Q: The target is the proteinase inhibitor propeptide from Sphaerosporella brunnea.

Target sequence: MKFPTLALALLAAAPSALATEKLYIVTFSNETPNSEVVAARDHLARNGCKITHEYTLIKGFAATCPEATMADYQVSAQSNKYKPTVEEDQVVTIWNGGSS

Starting minibinder: GPPLPPFDPKILSTEERKVFEAGLKALEESPEEAKEEIKEHKEIIKNIFKKIEGYKLGARINHFKILFLEVLEEQ

This is the structural model for those sequences.
């Protein structure tokens, strides 16, 4: 029977001032119509993402987004015919070996 | 097959690590700055990506790799 709407309301209430912004790479398969890629880009831009680069060799873009914005997008995108692949920035530093 | 191993910075020389770090730092500023670093150090960066090809890369390094490939295609 039911998932309570409480979880949805809590996610919707997350304040932007507390949101952590991260770099994301959003990519699509070559079969994806360009209009779908543009729609995804525009949706994320309207919802607080900064689109930092639109790729030329592959269908996709890089964006800096609040974590909550990207999480909501990924949930809604699960039902899409053309599902995006989203990679989140992981803290990987080349100098970790020098952390003395 | 088995998952790719985590990236190991020890596979890069001191010069390669400096160039890679500078490129990733430039990427934090803008993709255009990252591309300028790539153009300046193209052969070194090409060798870096050959060495790390068998490792699991994070999104930031993959982003840099895609920009590197775009620079190569533009030339």
């Amino acid at each position: 029977m039911k998932f309570p709407t409480l979880a949805l309301a809590l996610l919707a209430a997350a304040p932007s001032a507390l949101a952590t912004e991260k770099l994301y790479i959003v990519t699509f398969s070559n079969e994806t119509p360009n209009s779908e890629v543009v729609a995804a880009r525009d949706h994320l831009a309207r919802n607080g993402c900064k689109i930092t680069h639109e790729y030329t060799l592959i269908k996709g873009f890089a964006a800096t987004c609040p974590e909550a914005t990207m999480a909501d997008y990924q949930v809604s995108a699960q039902s899409n015919k053309y599902k995006p692949t989203v990679e989140e920035d992981q803290v990987v530093t080349i100098w970790n070996g020098g952390s003395s | 097959g088995p998952p790719l191993p985590p990236f190991d910075p020890k596979i890069l020389s001191t010069e390669e690590r400096k160039v890679f770090e500078a490129g990733l730092k430039a990427l934090e500023e803008s993709p255009e700055e990252a591309k300028e670093e790539i153009k300046e150090h193209k052969e070194i960066i090409k060798n870096i990506f050959k060495k790390i090809e068998g490792y699991k890369l994070g999104a930031r390094i993959n982003h840099f790799k895609i920009l590197f490939l775009e620079v190569l295609e533009e030339q």

A: Every structure and binding effect here is a computed prediction, not a measurement.

Q: The first mutant combines F7L, A59I and E70M. Binder F7 touches target I94, A59 sits against target E87 and E88, and E70 hydrogen-bonds to target H53 and T56 and touches Y55. Should these go into affinity maturation?

A: No, they are predicted to undermine binding severely, leaving no reliable bound structure. Methionine cannot replace glutamate's hydrogen bonds, and isoleucine may crowd position 59, but this mutant cannot separate the causes.

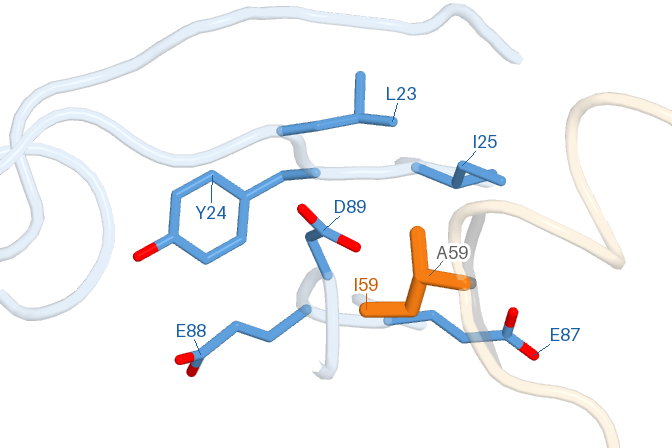
A59I overlaid on the earlier pose near target I25, E87, E88 and D89, with the old side chain gray, the new one orange and target residues blue. In every panel, a dashed line is a polar contact in that particular model; the text follows the consensus of the predictions, so the two can differ.

Q: Binder H63, in helix 4, nestles among target L23, I25, Y55 and A62 and hydrogen-bonds to Y55. Is H63L a gain-of-affinity mutation?

A: No, predicted affinity falls, and the binder's placement becomes uncertain. Leucine suits greasy neighbors, but this site probably also needs histidine's flat ring or its hydrogen bond.

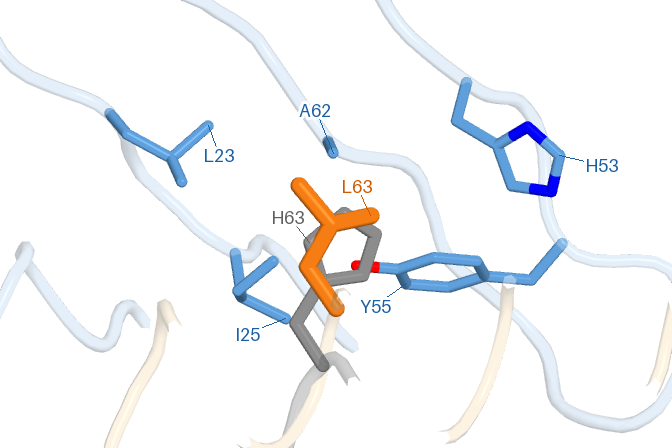
H63L among target L23, I25, H53, Y55 and A62.

Q: Binder I66 lies against target Y55 and I58. Could I66F, together with H63L and E70M, boost binding?

A: No, predicted binding drops sharply, with no trustworthy complex. Losing the hydrogen bonding of both H63 and E70 could explain that, so phenylalanine's own effect is unknown.

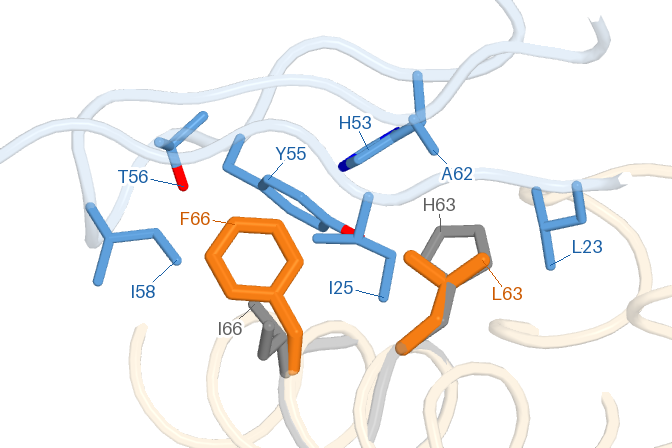
H63L and I66F overlaid on the earlier pose near target L23, I25, Y55 and I58.

Q: Binder R60 forms a salt bridge with target D89. What is R60L likely to do alongside A59G and I66V, which shrink the residues touching target E87 and E88, and Y55 and I58?

A: They are expected to diminish binding, and the docking is unresolved. Leucine cannot pair with a charge, glycine tends to loosen helices, and valine covers less surface. Any of these could contribute.

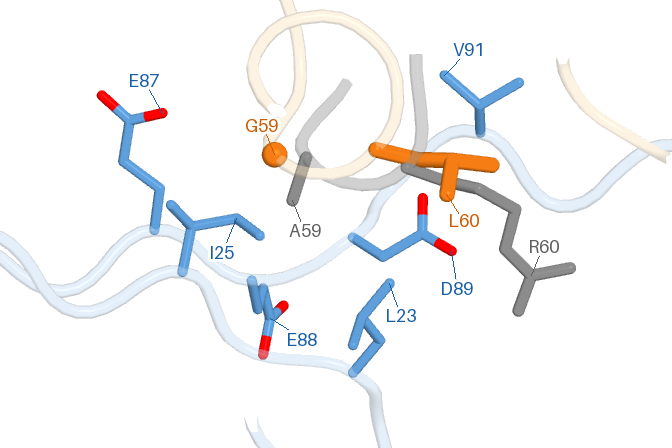
A59G and R60L near target L23, E87, E88 and D89.

Q: Should E70M alone, replacing the glutamate that bonds to target H53 and T56, go forward?

A: No, it is predicted to weaken binding greatly, and no dependable pose emerges. E70 reaches the T56 backbone as well, so its carboxylate probably anchors the helix to this target loop. This mutation could suffice to explain both earlier results that include it.

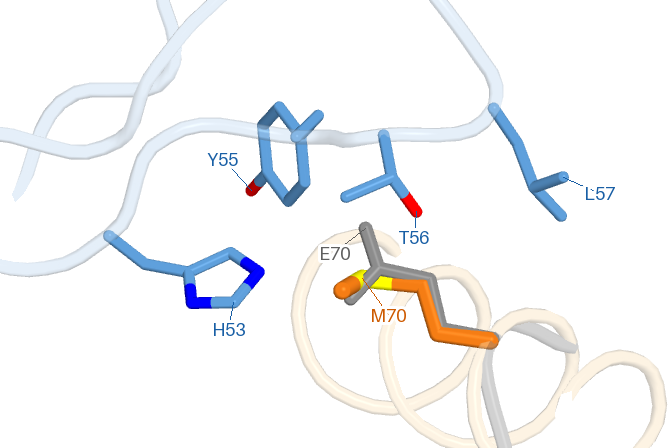
E70M overlaid on the earlier pose beside target H53, Y55, T56 and L57.

Q: Binder L24, in helix 1, has no lasting contact with the target. Does L24A gain affinity?

A: No, predicted affinity is about unchanged, so the starting design remains the running best. Alanine also stays clear of the target. Binder A59 gains a backbone hydrogen bond with target E88 but loses contact with E87, while binder P31 leaves target H53 and the R60 salt bridge disappears. That bridge may therefore be dispensable.

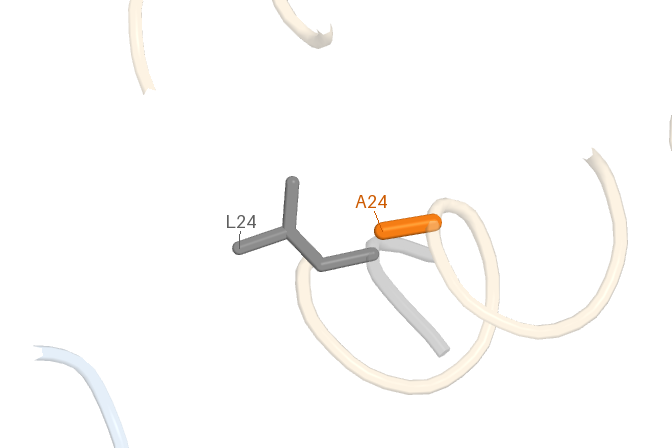
L24A, with the old binder overlaid on the new pose and no target residue close enough to draw.

Q: Could E70Q, which puts an amide where the carboxylate meets target H53 and T56, strengthen binding?

A: No, it is predicted to reduce binding, though less than methionine does, and the bound arrangement is again uncertain. Glutamine keeps the shape and some hydrogen bonding, which suggests that the negative charge or the second accepting oxygen matters.

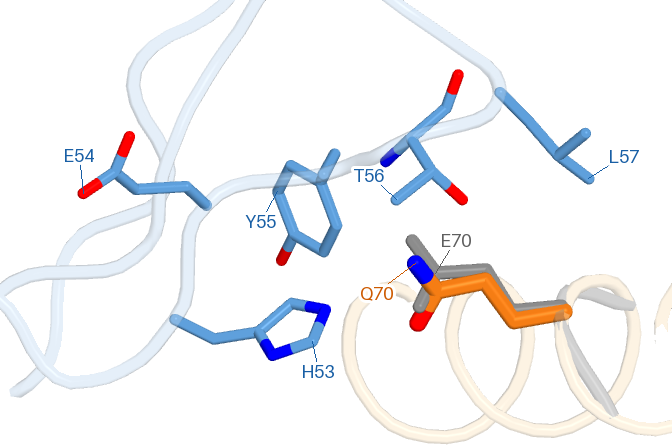
E70Q overlaid on the earlier pose beside target H53, Y55, T56 and L57.

Q: What would I66W do at the binder position touching target Y55 and I58?

A: It is expected to enhance binding, and this mutant becomes the running best. Tryptophan touches the same two residues. It may fit this hydrophobic patch better than isoleucine, and being unbranched at the beta carbon, it may also sit more comfortably in the helix.

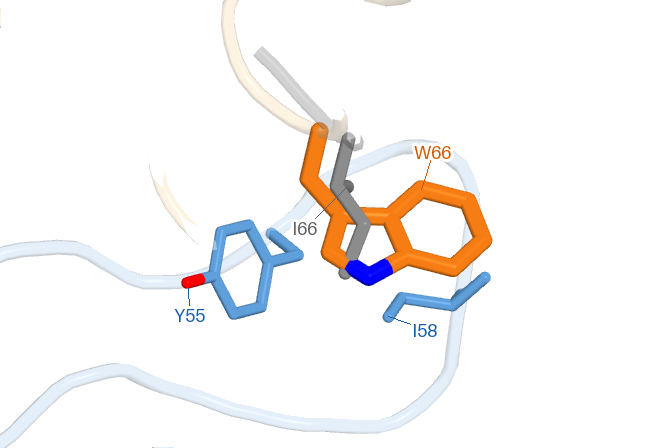
I66W against target Y55 and I58.

Q: Binder N62 hydrogen-bonds to target E87. Does N62R belong in the next round?

A: Not on this evidence, as it is predicted to weaken binding. Arginine rests against E87 and forms a salt bridge with it, while binder P9 loses contact with target I94. The contacts do not clearly explain the decline, but a new charge pair evidently guarantees nothing.

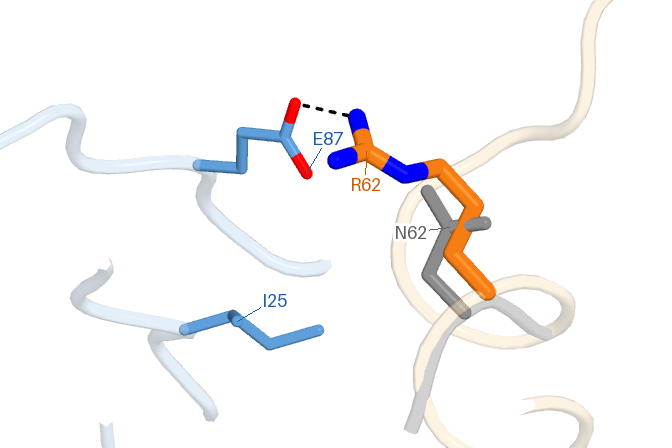
N62R near target I25 and E87.

Q: Binder E70 now bonds to target H53 and the T56 backbone, and both it and binder E73 touch target L57. Is E70S with E73F an affinity gain?

A: No, predicted affinity falls steeply, without a credible bound structure. Serine is probably too short to reach glutamate's partners, in keeping with the other losses at position 70. The phenylalanine's share cannot be separated.

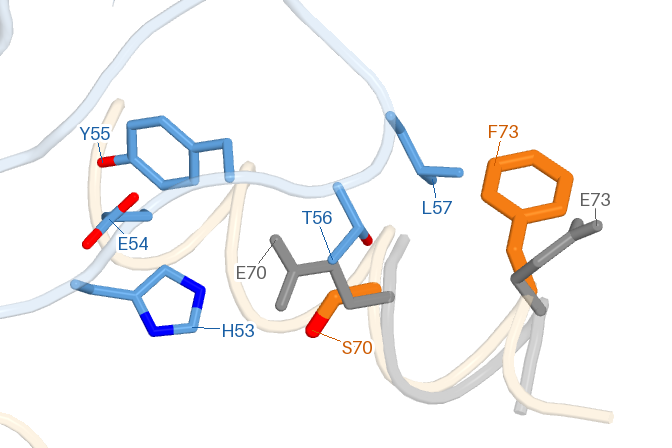
E70S and E73F overlaid on the earlier pose near target H53, T56 and L57.

Q: Binder L69 only grazes target L57. Could L69Y boost binding?

A: No, modelled binding stays about level, so leucine stays. Tyrosine makes just as marginal a contact, suggesting that extra bulk at this edge finds little to grip.

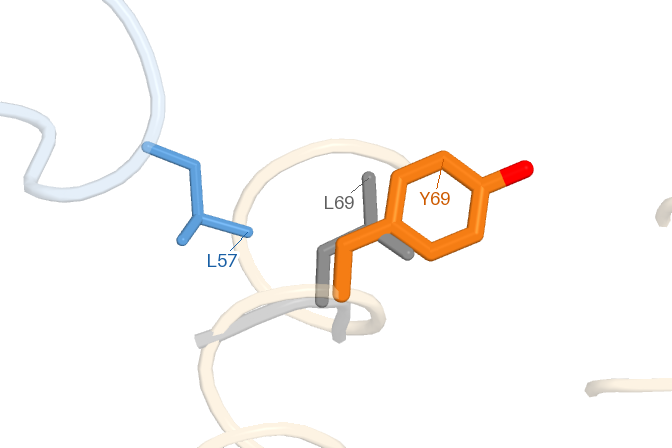
L69Y near target L57.

Q: In the running best, binder F20 touches target W95, I45 in helix 3 makes no regular target contact, and E73 touches target L57. What are F20Y, I45T and E73A likely to do together?

A: They are predicted to enhance binding, and all three carry forward. A73 still touches target L57, while Y20 and T45 have no persistent target contact. Binder E70 regains contact with target Y55, and binder P9 and E21 lose I94 and W95. Alanine may suit a leucine neighbor better than a charge does, but no single mutation can be credited.

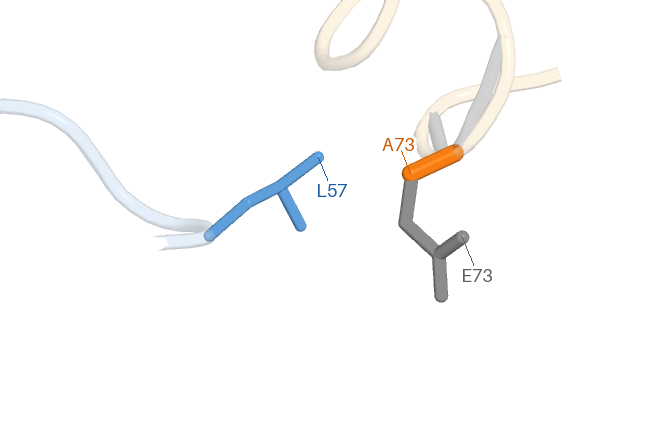
E73A beside target L57, with the old binder overlaid on the new pose.

Q: Binder E33, in helix 2, has no stable target partner. Should E33A be included?

A: It is optional, since predicted binding seems unaffected, and it is not kept. Alanine finds no partner either, and a backbone hydrogen bond between binder A59 and target E88 goes missing at no apparent cost.

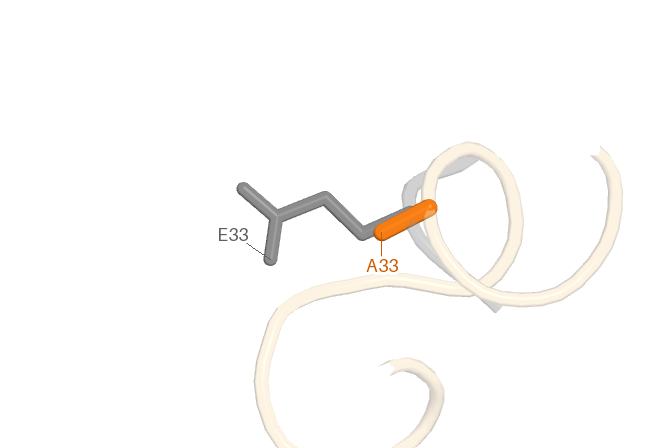
E33A, with no target residue close enough to draw.

Q: The binder's own L57 lies in a loop without lasting target contact, and its N62 still bonds to target E87. Does L57V with N62R raise affinity?

A: Yes, predicted affinity improves, giving a new running best. V57 stays off the target, while R62 forms the E87 salt bridge and now also lies against target I25. Arginine alone lacked that contact and lowered predicted binding. Either L57V or the three mutations adopted since may help position it, so any benefit seems to depend on context.

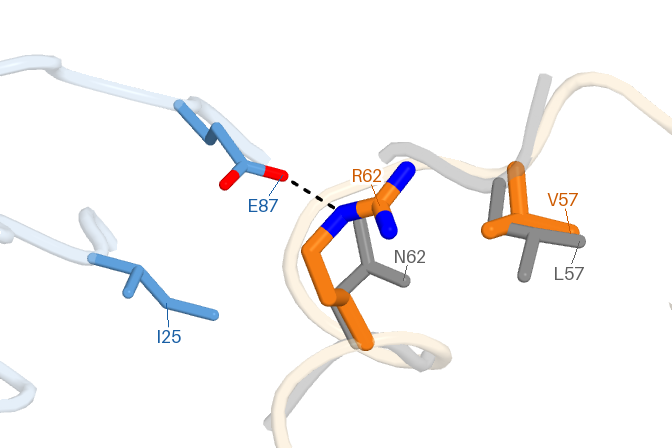
N62R and L57V, with target I25 and E87.

Q: Could W66L, replacing the tryptophan against target Y55 and I58, strengthen binding?

A: Yes, it is predicted to, and it joins the running best. Leucine keeps both contacts, although binder H63 loses touch with target I25. Since tryptophan improves on isoleucine and leucine on tryptophan, size alone is no explanation. Shape and helix preference may matter, but the contacts do not settle it.

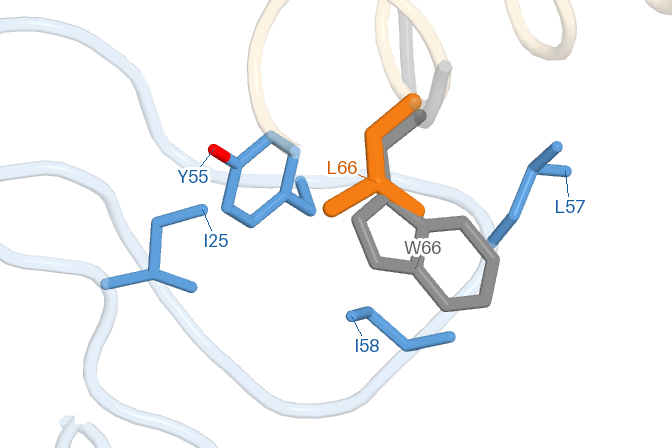
W66L near target I25, Y55, L57 and I58.

Q: Binder R62 touches target I25 and pairs with E87, while H63 sits among target L23, H53, Y55 and A62 and bonds to Y55. What would R62Y with H63W do?

A: They are expected to diminish binding drastically, with no convincing pose. Tyrosine gives up the salt bridge and tryptophan may overfill the histidine's site, though their effects are not separable.

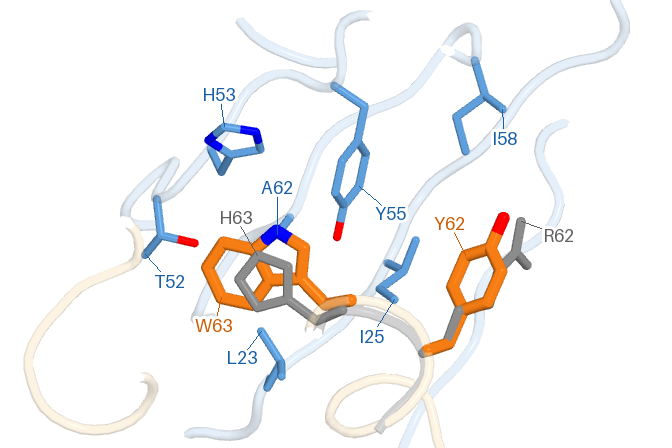
H63W and R62Y overlaid on the earlier pose near target L23, I25, H53, Y55 and A62.

Q: Binder I52, in helix 3, does not consistently touch the target. Should I52V go forward?

A: It is optional, as predicted binding hardly moves, and it is left out. Valine also stays off the target. Binder A59 picks up a contact with target L23 to no evident benefit.

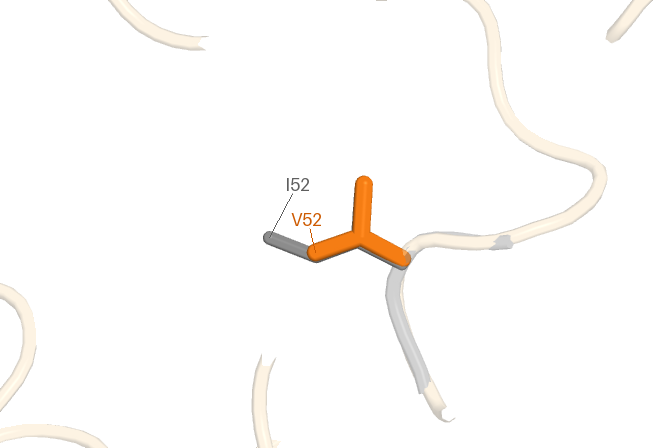
I52V, with the old binder overlaid on the new pose and no target residue close enough to draw.

Q: Which design is best overall?

A: The one carrying F20Y, I45T, L57V, N62R, I66L and E73A. It is predicted to bind far better than the start, with a confidently modelled interface.

Final sequence: GPPLPPFDPKILSTEERKVYEAGLKALEESPEEAKEEIKEHKEITKNIFKKIEGYKVGARIRHFKLLFLEVLAEQ

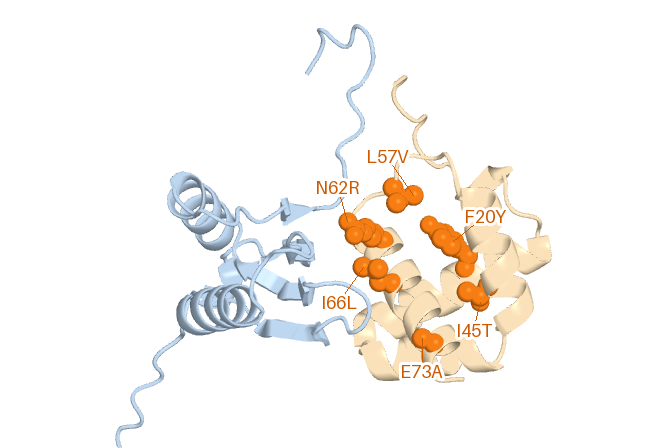
The final complex, with the target pale blue, the binder pale orange and side chains that differ from the start as orange spheres.

Q: What does this target want from a binder?

A: The predictions favor an interface carried by helix 4, lying across the target's strands and neighboring loops. Binder position 70 wants glutamate, to hydrogen-bond with target H53 and T56. Position 63 favors histidine, which fits beside target L23 and bonds to Y55. Position 66 suits a hydrophobic side chain against target Y55 and I58, with leucine faring best.

Arginine at 62 is favored conditionally, in a setting where it lies against target I25 as well as pairing with E87. Binder A59 sits close enough for a backbone hydrogen bond to target E88, R60 bonds to D89 through the backbone, L67 and P31 touch H53, and alanine suffices at 73 beside target L57. The early contacts with target I94 and W95 appear expendable.

The predictions argue against removing the carboxylate at 70, putting leucine at 63, or installing large aromatics at both 62 and 63. Enlarging position 69, or trimming a single residue outside the interface, offers little.